User: The target is the regulatory protein Spx from Bacillota: MELIGYKKCSTCKNIEKLLDQKGLDYHYREIDKETPSVAELKDLHKRSGLDIQKFFNSSGMVYRELNLKDKLKDMDLEEKYKLLASNGMLIKRPILVSKDQVLVGPQVKKFLLGE
The starting antibody Fv is: VH: QVQLVQSGAEVKKPGASVKVSCKAFGYTSLGYLMHWVRQAPGQGLEWVGWIYMLLPLTNYAQKFQGRVTMTRDTSISTAYMELSRLRSDDTAVYYCARADMSNLFRFIWGQGTMVTVSS VL: DIQMTQSPSSVSASVGDRVTIACRASESVGDLLNWYQQRPGKAPQLLIYAASTLDSGVPSRFSGSGSGTDFTLTINSLQPEDFATYYCQQGDTMPKTFGGGTKLEIK

Modelled complex:
Amino acid sequence: MELIGYKKCSTCKNIEKLLDQKGLDYHYREIDKETPSVAELKDLHKRSGLDIQKFFNSSGMVYRELNLKDKLKDMDLEEKYKLLASNGMLIKRPILVSKDQVLVGPQVKKFLLGE
Amino acid sequence: QVQLVQSGAEVKKPGASVKVSCKAFGYTSLGYLMHWVRQAPGQGLEWVGWIYMLLPLTNYAQKFQGRVTMTRDTSISTAYMELSRLRSDDTAVYYCARADMSNLFRFIWGQGTMVTVSS
Amino acid sequence: DIQMTQSPSSVSASVGDRVTIACRASESVGDLLNWYQQRPGKAPQLLIYAASTLDSGVPSRFSGSGSGTDFTLTINSLQPEDFATYYCQQGDTMPKTFGGGTKLEIK
């Protein structure tokens, strides 16, 4: 499994704790240092089955700076992938990637807690 | 270190246009905003707008909507601000400023470009 | 647009004095407020971001406080190099508006 997160994010820290408590093996990938490419984002998005909006960190400062609340509605899907790949702080975290599924944000905690 | 170098001073007549350039040195990523801010002589700072260097997204202050156009040339890491239908109250120093990638509130400022509009 | 009101517009003070500059936003900006120092003929330089965080290399005699709509820049024990104009700027909502400035002059 791969956990994609941000070391200063409290939610990501809690997910690391849950994975460790369950004895699950995982690789940690830092979203800001090893940002997913456009190709990776397409794969993650497809495998998640989620609306692309769920991949945006809408509470983050980069999201606010780019005025994405008003701008995203006029972007096509390819532009949204390019935007997410341009700055890892735009990407919703945590993301848990396994062979069978991709879980994003709140889905990760729900999965680990059996909710 | 990132450094912003702006084009030289301009003297224009009312009704003309001016295009100011801002070239970034020492940085290769385009995932940042270039802001434009002006300051009339003896006055405060006024935000004009921004352009996102990677994707041609812009946002202009309402006061300048319809008179300002921000563009970029990514091959030379240069942003441009063009102001049309110049008036005497457009006389100002025009600054480019970009946000530091590690802190979007921390700006690195160009040296400024004096634009004088007079008859 | 969020209007930023600074007060006073100017202040005269002596070296060693404590000076307080106020900034009020017309709407809440949370803690997304910056303070800049501008010396004559120079571009503005960041002092404080996120209302209270000193930028790297800024002397500890500078401090910022406040949240929401009311913010304060304080300079404890003025030095000769502190005589400049100070601006607040909100970073919450486009357009990124500035206060009108406070000119700090030597008495």
Where do they meet?

Model: On a mostly helical patch of Spx. Heavy-chain loops cover the target's hydrophobic Met61, Val62, Leu66, Met75 and Leu83, while the light chain forms salt bridges with its Arg64 and Glu65. Numbering is sequential along each chain; antibody residues are marked heavy or light, and unmarked ones belong to Spx. All structures and outcomes here are computed predictions, not laboratory measurements.

User: What does heavy Phe105→Arg do?

Model: The phenylalanine, in CDR-H3, rests against Met61. Predicted binding is essentially unchanged, so the starting design remains the parent, the best so far, on which each mutant is built. Arginine only grazes Met61, and heavy Leu55 picks up Lys82. The ring appears dispensable.

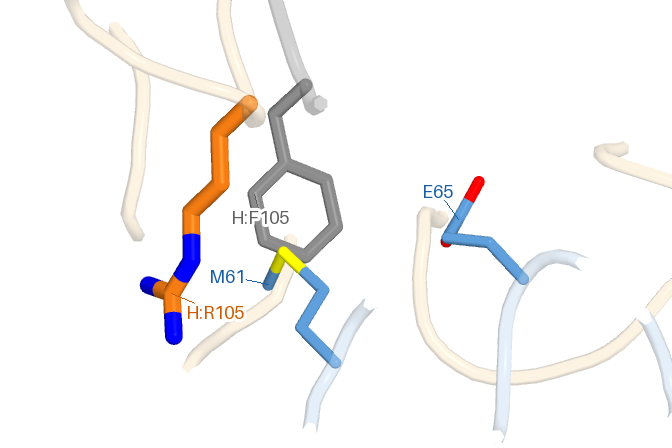
Heavy Phe105→Arg near Met61 and Glu65, with the old side chain gray, the new one orange and target residues blue. The close-ups each come from a single predicted structure, whose polar contacts are dashed; some don't hold up in repeat predictions, and the text doesn't count them.

User: And heavy Leu57→Tyr?

Model: This CDR-H2 leucine lies against Met75. The mutation sharply reduces predicted binding, and the parent stays. The mutant cannot be placed reliably on Spx, so no contacts are available to explain the loss.

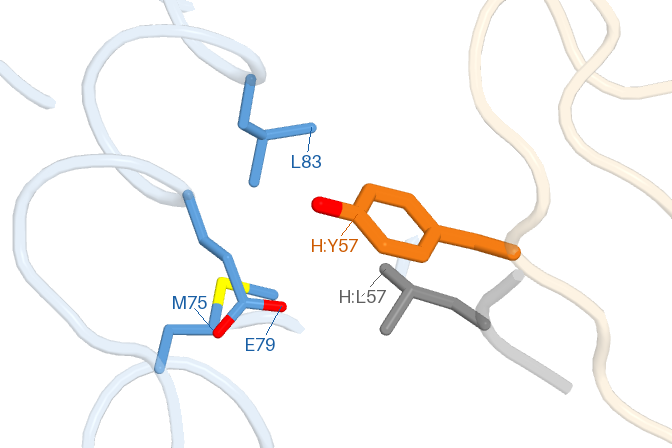
Heavy Leu57→Tyr with the target's Met75, Glu79 and Leu83.

User: What about heavy Leu55→Met together with light Asp92→Ser?

Model: The CDR-H2 leucine touches Leu83; the CDR-L3 aspartate holds Arg64 through a salt bridge and a backbone hydrogen bond. Predicted binding stays about level, and neither mutation is kept. Methionine reaches Glu79 as well as Leu83, while serine hardly meets Arg64. Either the bridge contributes little or the two changes offset each other.

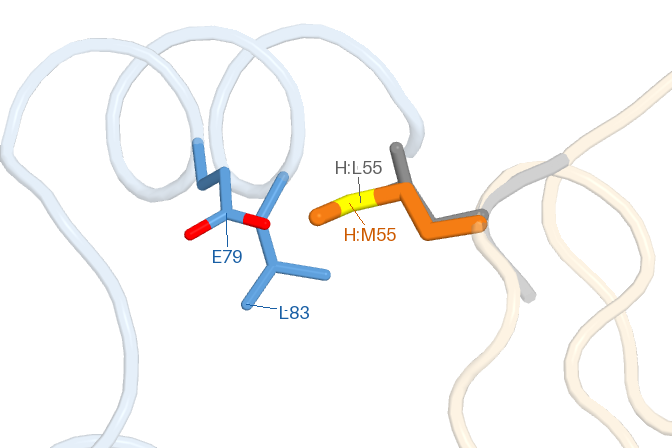
Heavy Leu55→Met beside the target's Glu79 and Leu83.

User: How does heavy Met101→Leu fare?

Model: The methionine, in CDR-H3, only brushes Asn87. Predicted binding is improved, and this mutant becomes the parent. Leucine settles against Val62, Leu66 and Asn87. Its compact, branched side chain probably fits this hydrophobic surface better than flexible methionine does.

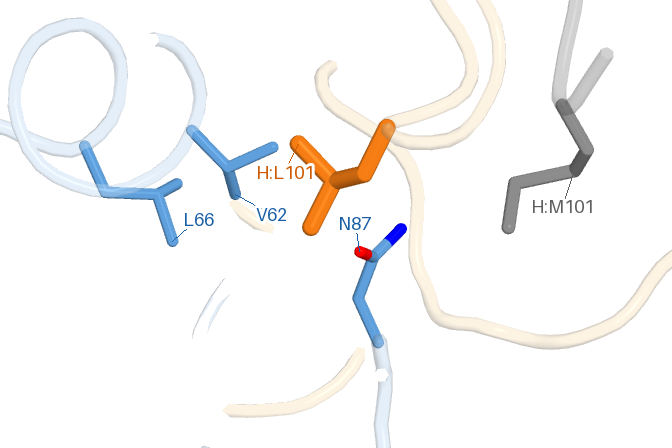
Heavy Met101→Leu with Val62, Leu66 and Asn87, the old binder overlaid on the new pose.

User: What happens with heavy Leu57→Phe?

Model: In the current parent, the leucine makes only glancing contact with Leu68, Lys71 and Met75. Predicted binding is reduced, so leucine stays. Phenylalanine presses against Lys71, Met75 and Leu83, so the contacts alone do not explain the drop. Together with the tyrosine mutant, it suggests that an aromatic ring fits poorly here.

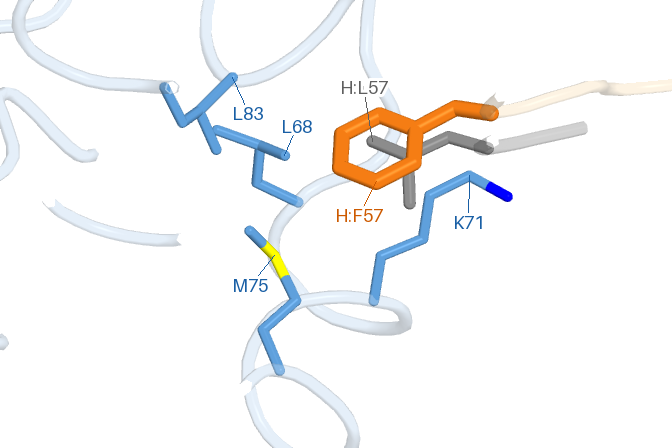
Heavy Leu57→Phe among the target's Leu68, Lys71, Met75 and Leu83.

User: And heavy Tyr52→Leu?

Model: This CDR-H2 tyrosine lies against Leu66 and Leu83 and hydrogen-bonds to Ser86. Predicted binding is greatly improved, making this the new parent. The leucine itself just skims Leu83, while heavy Leu54 gains contact with that residue and heavy Leu101 loses Val62. Those contacts hardly account for so large a gain; removing the bulky ring may let the loop seat better.

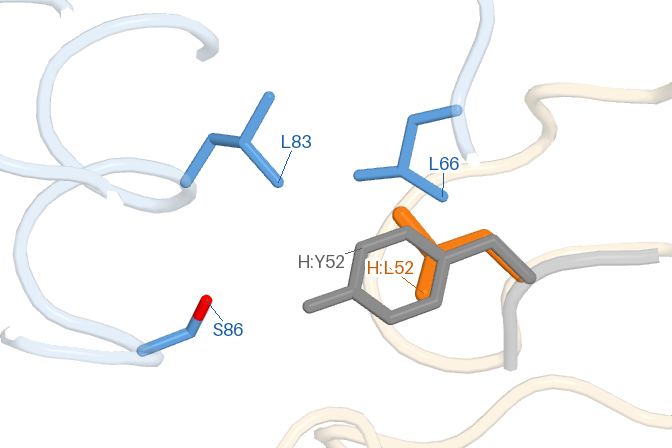
Heavy Tyr52→Leu with the target's Leu66, Leu83 and Ser86.

User: What if heavy Leu101→Ser is paired with heavy Phe105→Val?

Model: The leucine touches Leu66 and Asn87, with a backbone hydrogen bond to the latter, and the phenylalanine covers Met61. The pair greatly reduces predicted binding and is dropped. Valine still meets Met61, but serine has no lasting contact. Heavy Leu104 also loses Glu65, though heavy Leu57 regains Met75. Replacing a hydrophobic anchor with small, polar serine is the likelier cause, but this mutant does not isolate it.

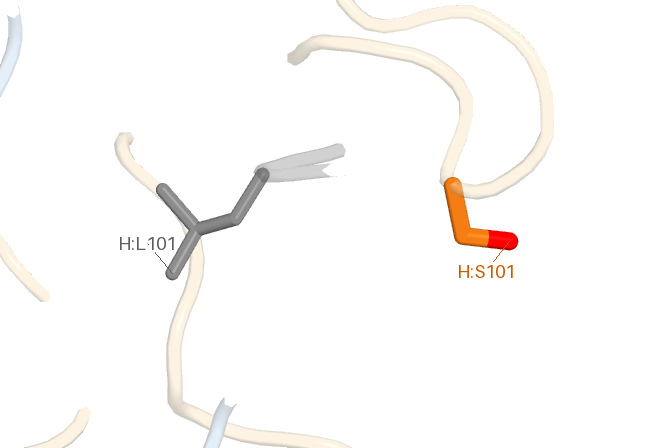
Heavy Leu101→Ser, with the old binder overlaid on the new pose.

User: How about heavy Gly31→Ala with light Gly91→Leu?

Model: The heavy glycine, in CDR-H1, has no stable contact, and the light one, in CDR-L3, just reaches Glu65. Together the mutations improve predicted binding, and both pass into the parent. Alanine sits against Ser86, while the new leucine still only skirts Glu65. Heavy Trp50 gains a hydrogen bond to Glu65, and heavy Leu55 and heavy Leu57 engage Met75, although heavy Leu33 and heavy Leu101 lose Leu66. Replacing glycines may stiffen the loops or fill gaps, but neither mutation can be credited alone.

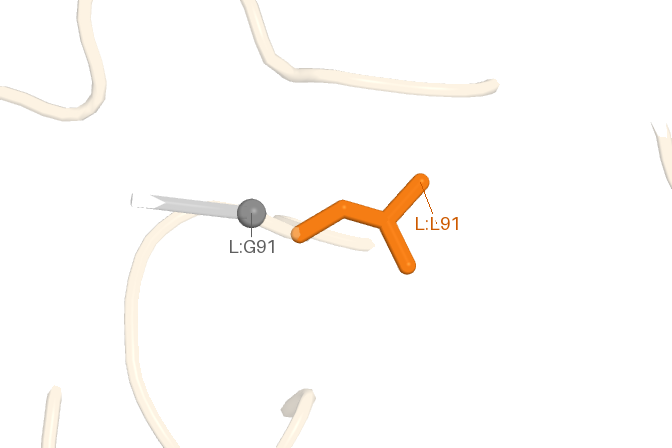
A close-up of light Gly91→Leu.

User: What comes of heavy Leu54→Ile plus heavy Leu57→Ile?

Model: Both lie in CDR-H2, the first against Leu83 and the second against Lys71 and Met75. There is little change in predicted binding, and the parent stands. Heavy Ile57 keeps both partners, heavy Ile54 only grazes Lys82, Leu83 and Ser86, and heavy Leu33 loses Glu65. Aliphatic side chains of the same size seem tolerated.

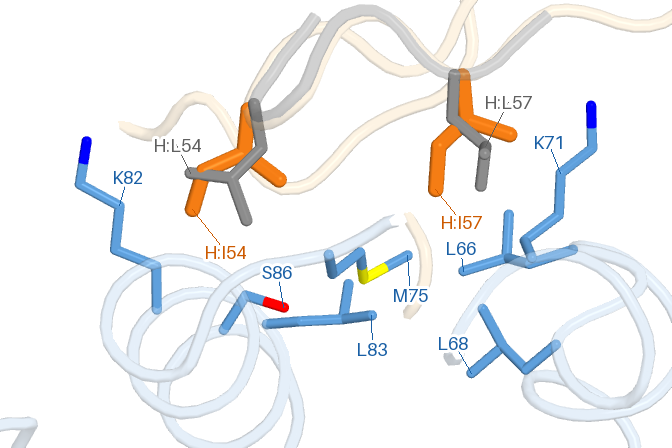
Heavy Leu54→Ile and heavy Leu57→Ile with target residues including Lys71, Met75, Lys82, Leu83 and Ser86.

User: And heavy Leu54→Trp?

Model: That leucine's partner is again Leu83. With tryptophan, predicted binding is reduced, so leucine is retained. The new residue contacts Lys82 and Ser86 and hydrogen-bonds to the Lys82 backbone. However, heavy Leu55 loses Met75, and heavy Leu101 loses its hydrogen bond to Asn87. Accommodating the large ring probably disturbs the wider interface.

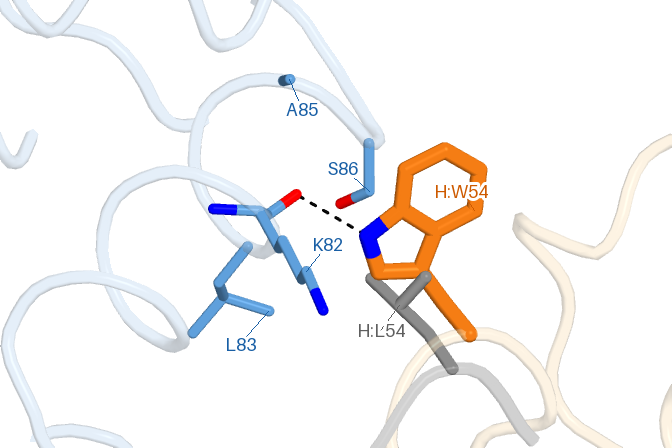
Heavy Leu54→Trp beside the target's Lys82, Leu83, Ala85 and Ser86.

User: What does heavy Leu52→Val do?

Model: In this parent the leucine rests on Leu66. Shortening it reduces predicted binding, and the mutant is set aside. Valine scarcely reaches Leu66, while heavy Leu55 loses Met75 and heavy Leu57 loses Lys71. The position seems sensitive to size, with tyrosine too bulky and valine too short.

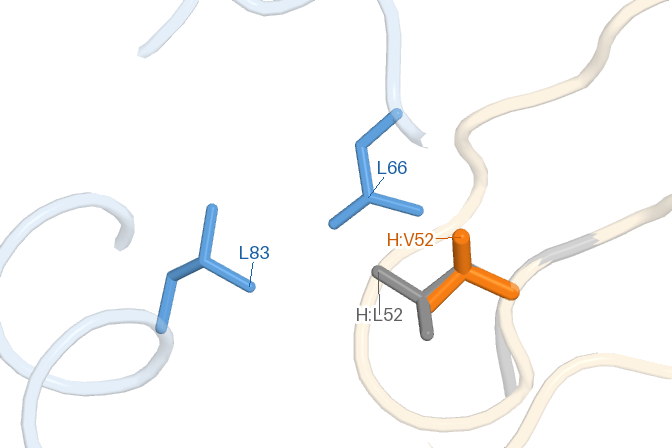
Heavy Leu52→Val near the target's Leu66 and Leu83.

User: How does light Thr93→Val fare?

Model: This CDR-L3 threonine makes no persistent contact with Spx. Predicted binding is about the same, so the parent is kept. Valine finds no partner either, which probably explains why losing the hydroxyl matters little.

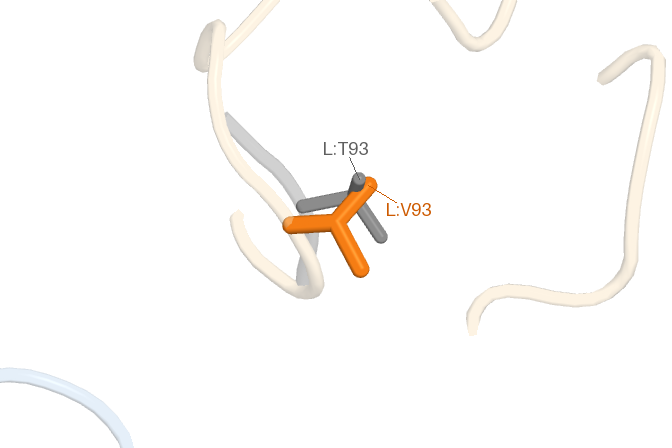
A close-up of light Thr93→Val.

User: What about heavy Phe105→Thr?

Model: The ring still lies on Met61. The mutation leaves predicted binding roughly unchanged and is not carried forward. Threonine has no sustained contact, suggesting, as arginine does, that this position contributes little.

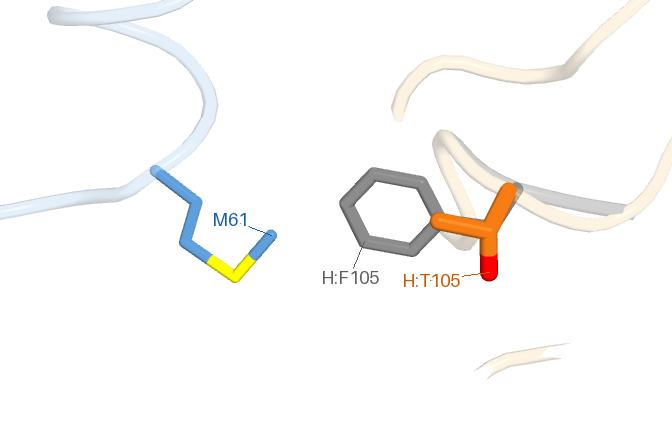
Heavy Phe105→Thr with the target's Met61.

User: And heavy Leu55→Val?

Model: The leucine spans Met75, Glu79 and Leu83. Predicted binding holds about steady, and the parent remains. Valine keeps only Glu79. Heavy Leu33 trades Glu65 for Leu66, heavy Leu54 gains Lys82, and heavy Leu101 loses its packing against Val62 and Asn87. The interface apparently absorbs the smaller side chain by rearranging.

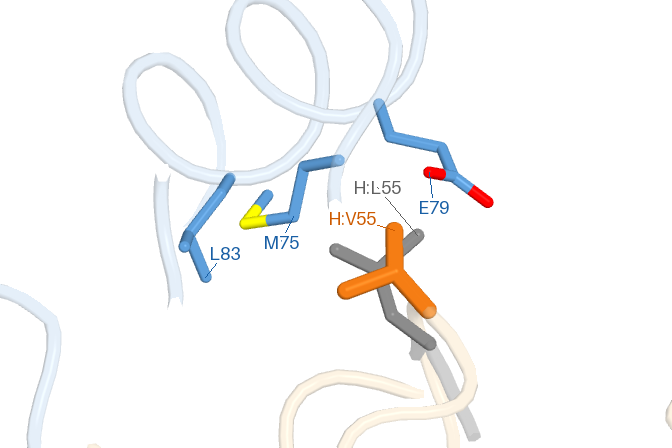
Heavy Leu55→Val with the target's Met75, Glu79 and Leu83.

User: Which design is best overall?

Model: The one carrying heavy Gly31→Ala, heavy Tyr52→Leu, heavy Met101→Leu and light Gly91→Leu. Its predicted binding is greatly improved over the start, and its interface is modelled with confidence.

Its sequence is: VH: QVQLVQSGAEVKKPGASVKVSCKAFGYTSLAYLMHWVRQAPGQGLEWVGWILMLLPLTNYAQKFQGRVTMTRDTSISTAYMELSRLRSDDTAVYYCARADLSNLFRFIWGQGTMVTVSS VL: DIQMTQSPSSVSASVGDRVTIACRASESVGDLLNWYQQRPGKAPQLLIYAASTLDSGVPSRFSGSGSGTDFTLTINSLQPEDFATYYCQQLDTMPKTFGGGTKLEIK

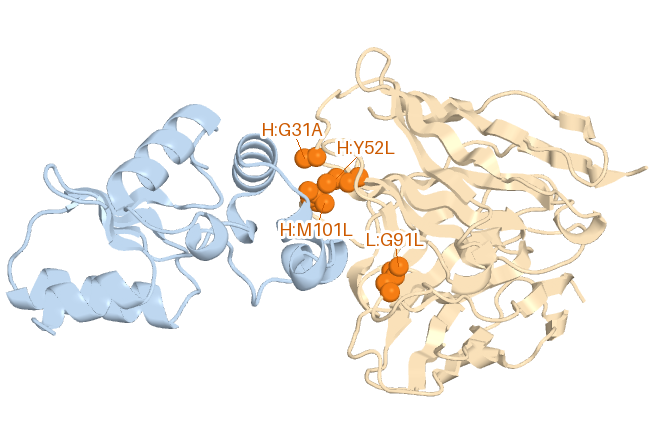
The whole complex, with Spx pale blue, the antibody pale orange and side chains that differ from the start as orange spheres.

User: What does this target want from a binder?

Model: The predictions favor medium-sized aliphatic side chains against its hydrophobic helices. The clearest cases are heavy Leu52 on Leu66 and heavy Leu101 on Val62 and Asn87. Heavy Leu54 and heavy Leu57 extend the patch over Leu83, Lys71 and Met75, and tolerate a joint change to isoleucine. Heavy Ala31 and light Leu91 are favored as a pair over glycines.

Heavy Leu104 covers Met61 and Val62, while heavy Trp50 and light Lys96 give Glu65 polar partners, though no mutant tests these three. Light Asp92 pairs with Arg64 but may be replaceable, and heavy positions 55 and 105 and light position 93 are permissive.

The predictions disfavor aromatic rings at heavy 52, 54 and 57, valine at heavy 52, and probably a small polar residue at heavy 101. On this surface, a side chain's fit with the surrounding loops appears to matter more than how much of the target it touches.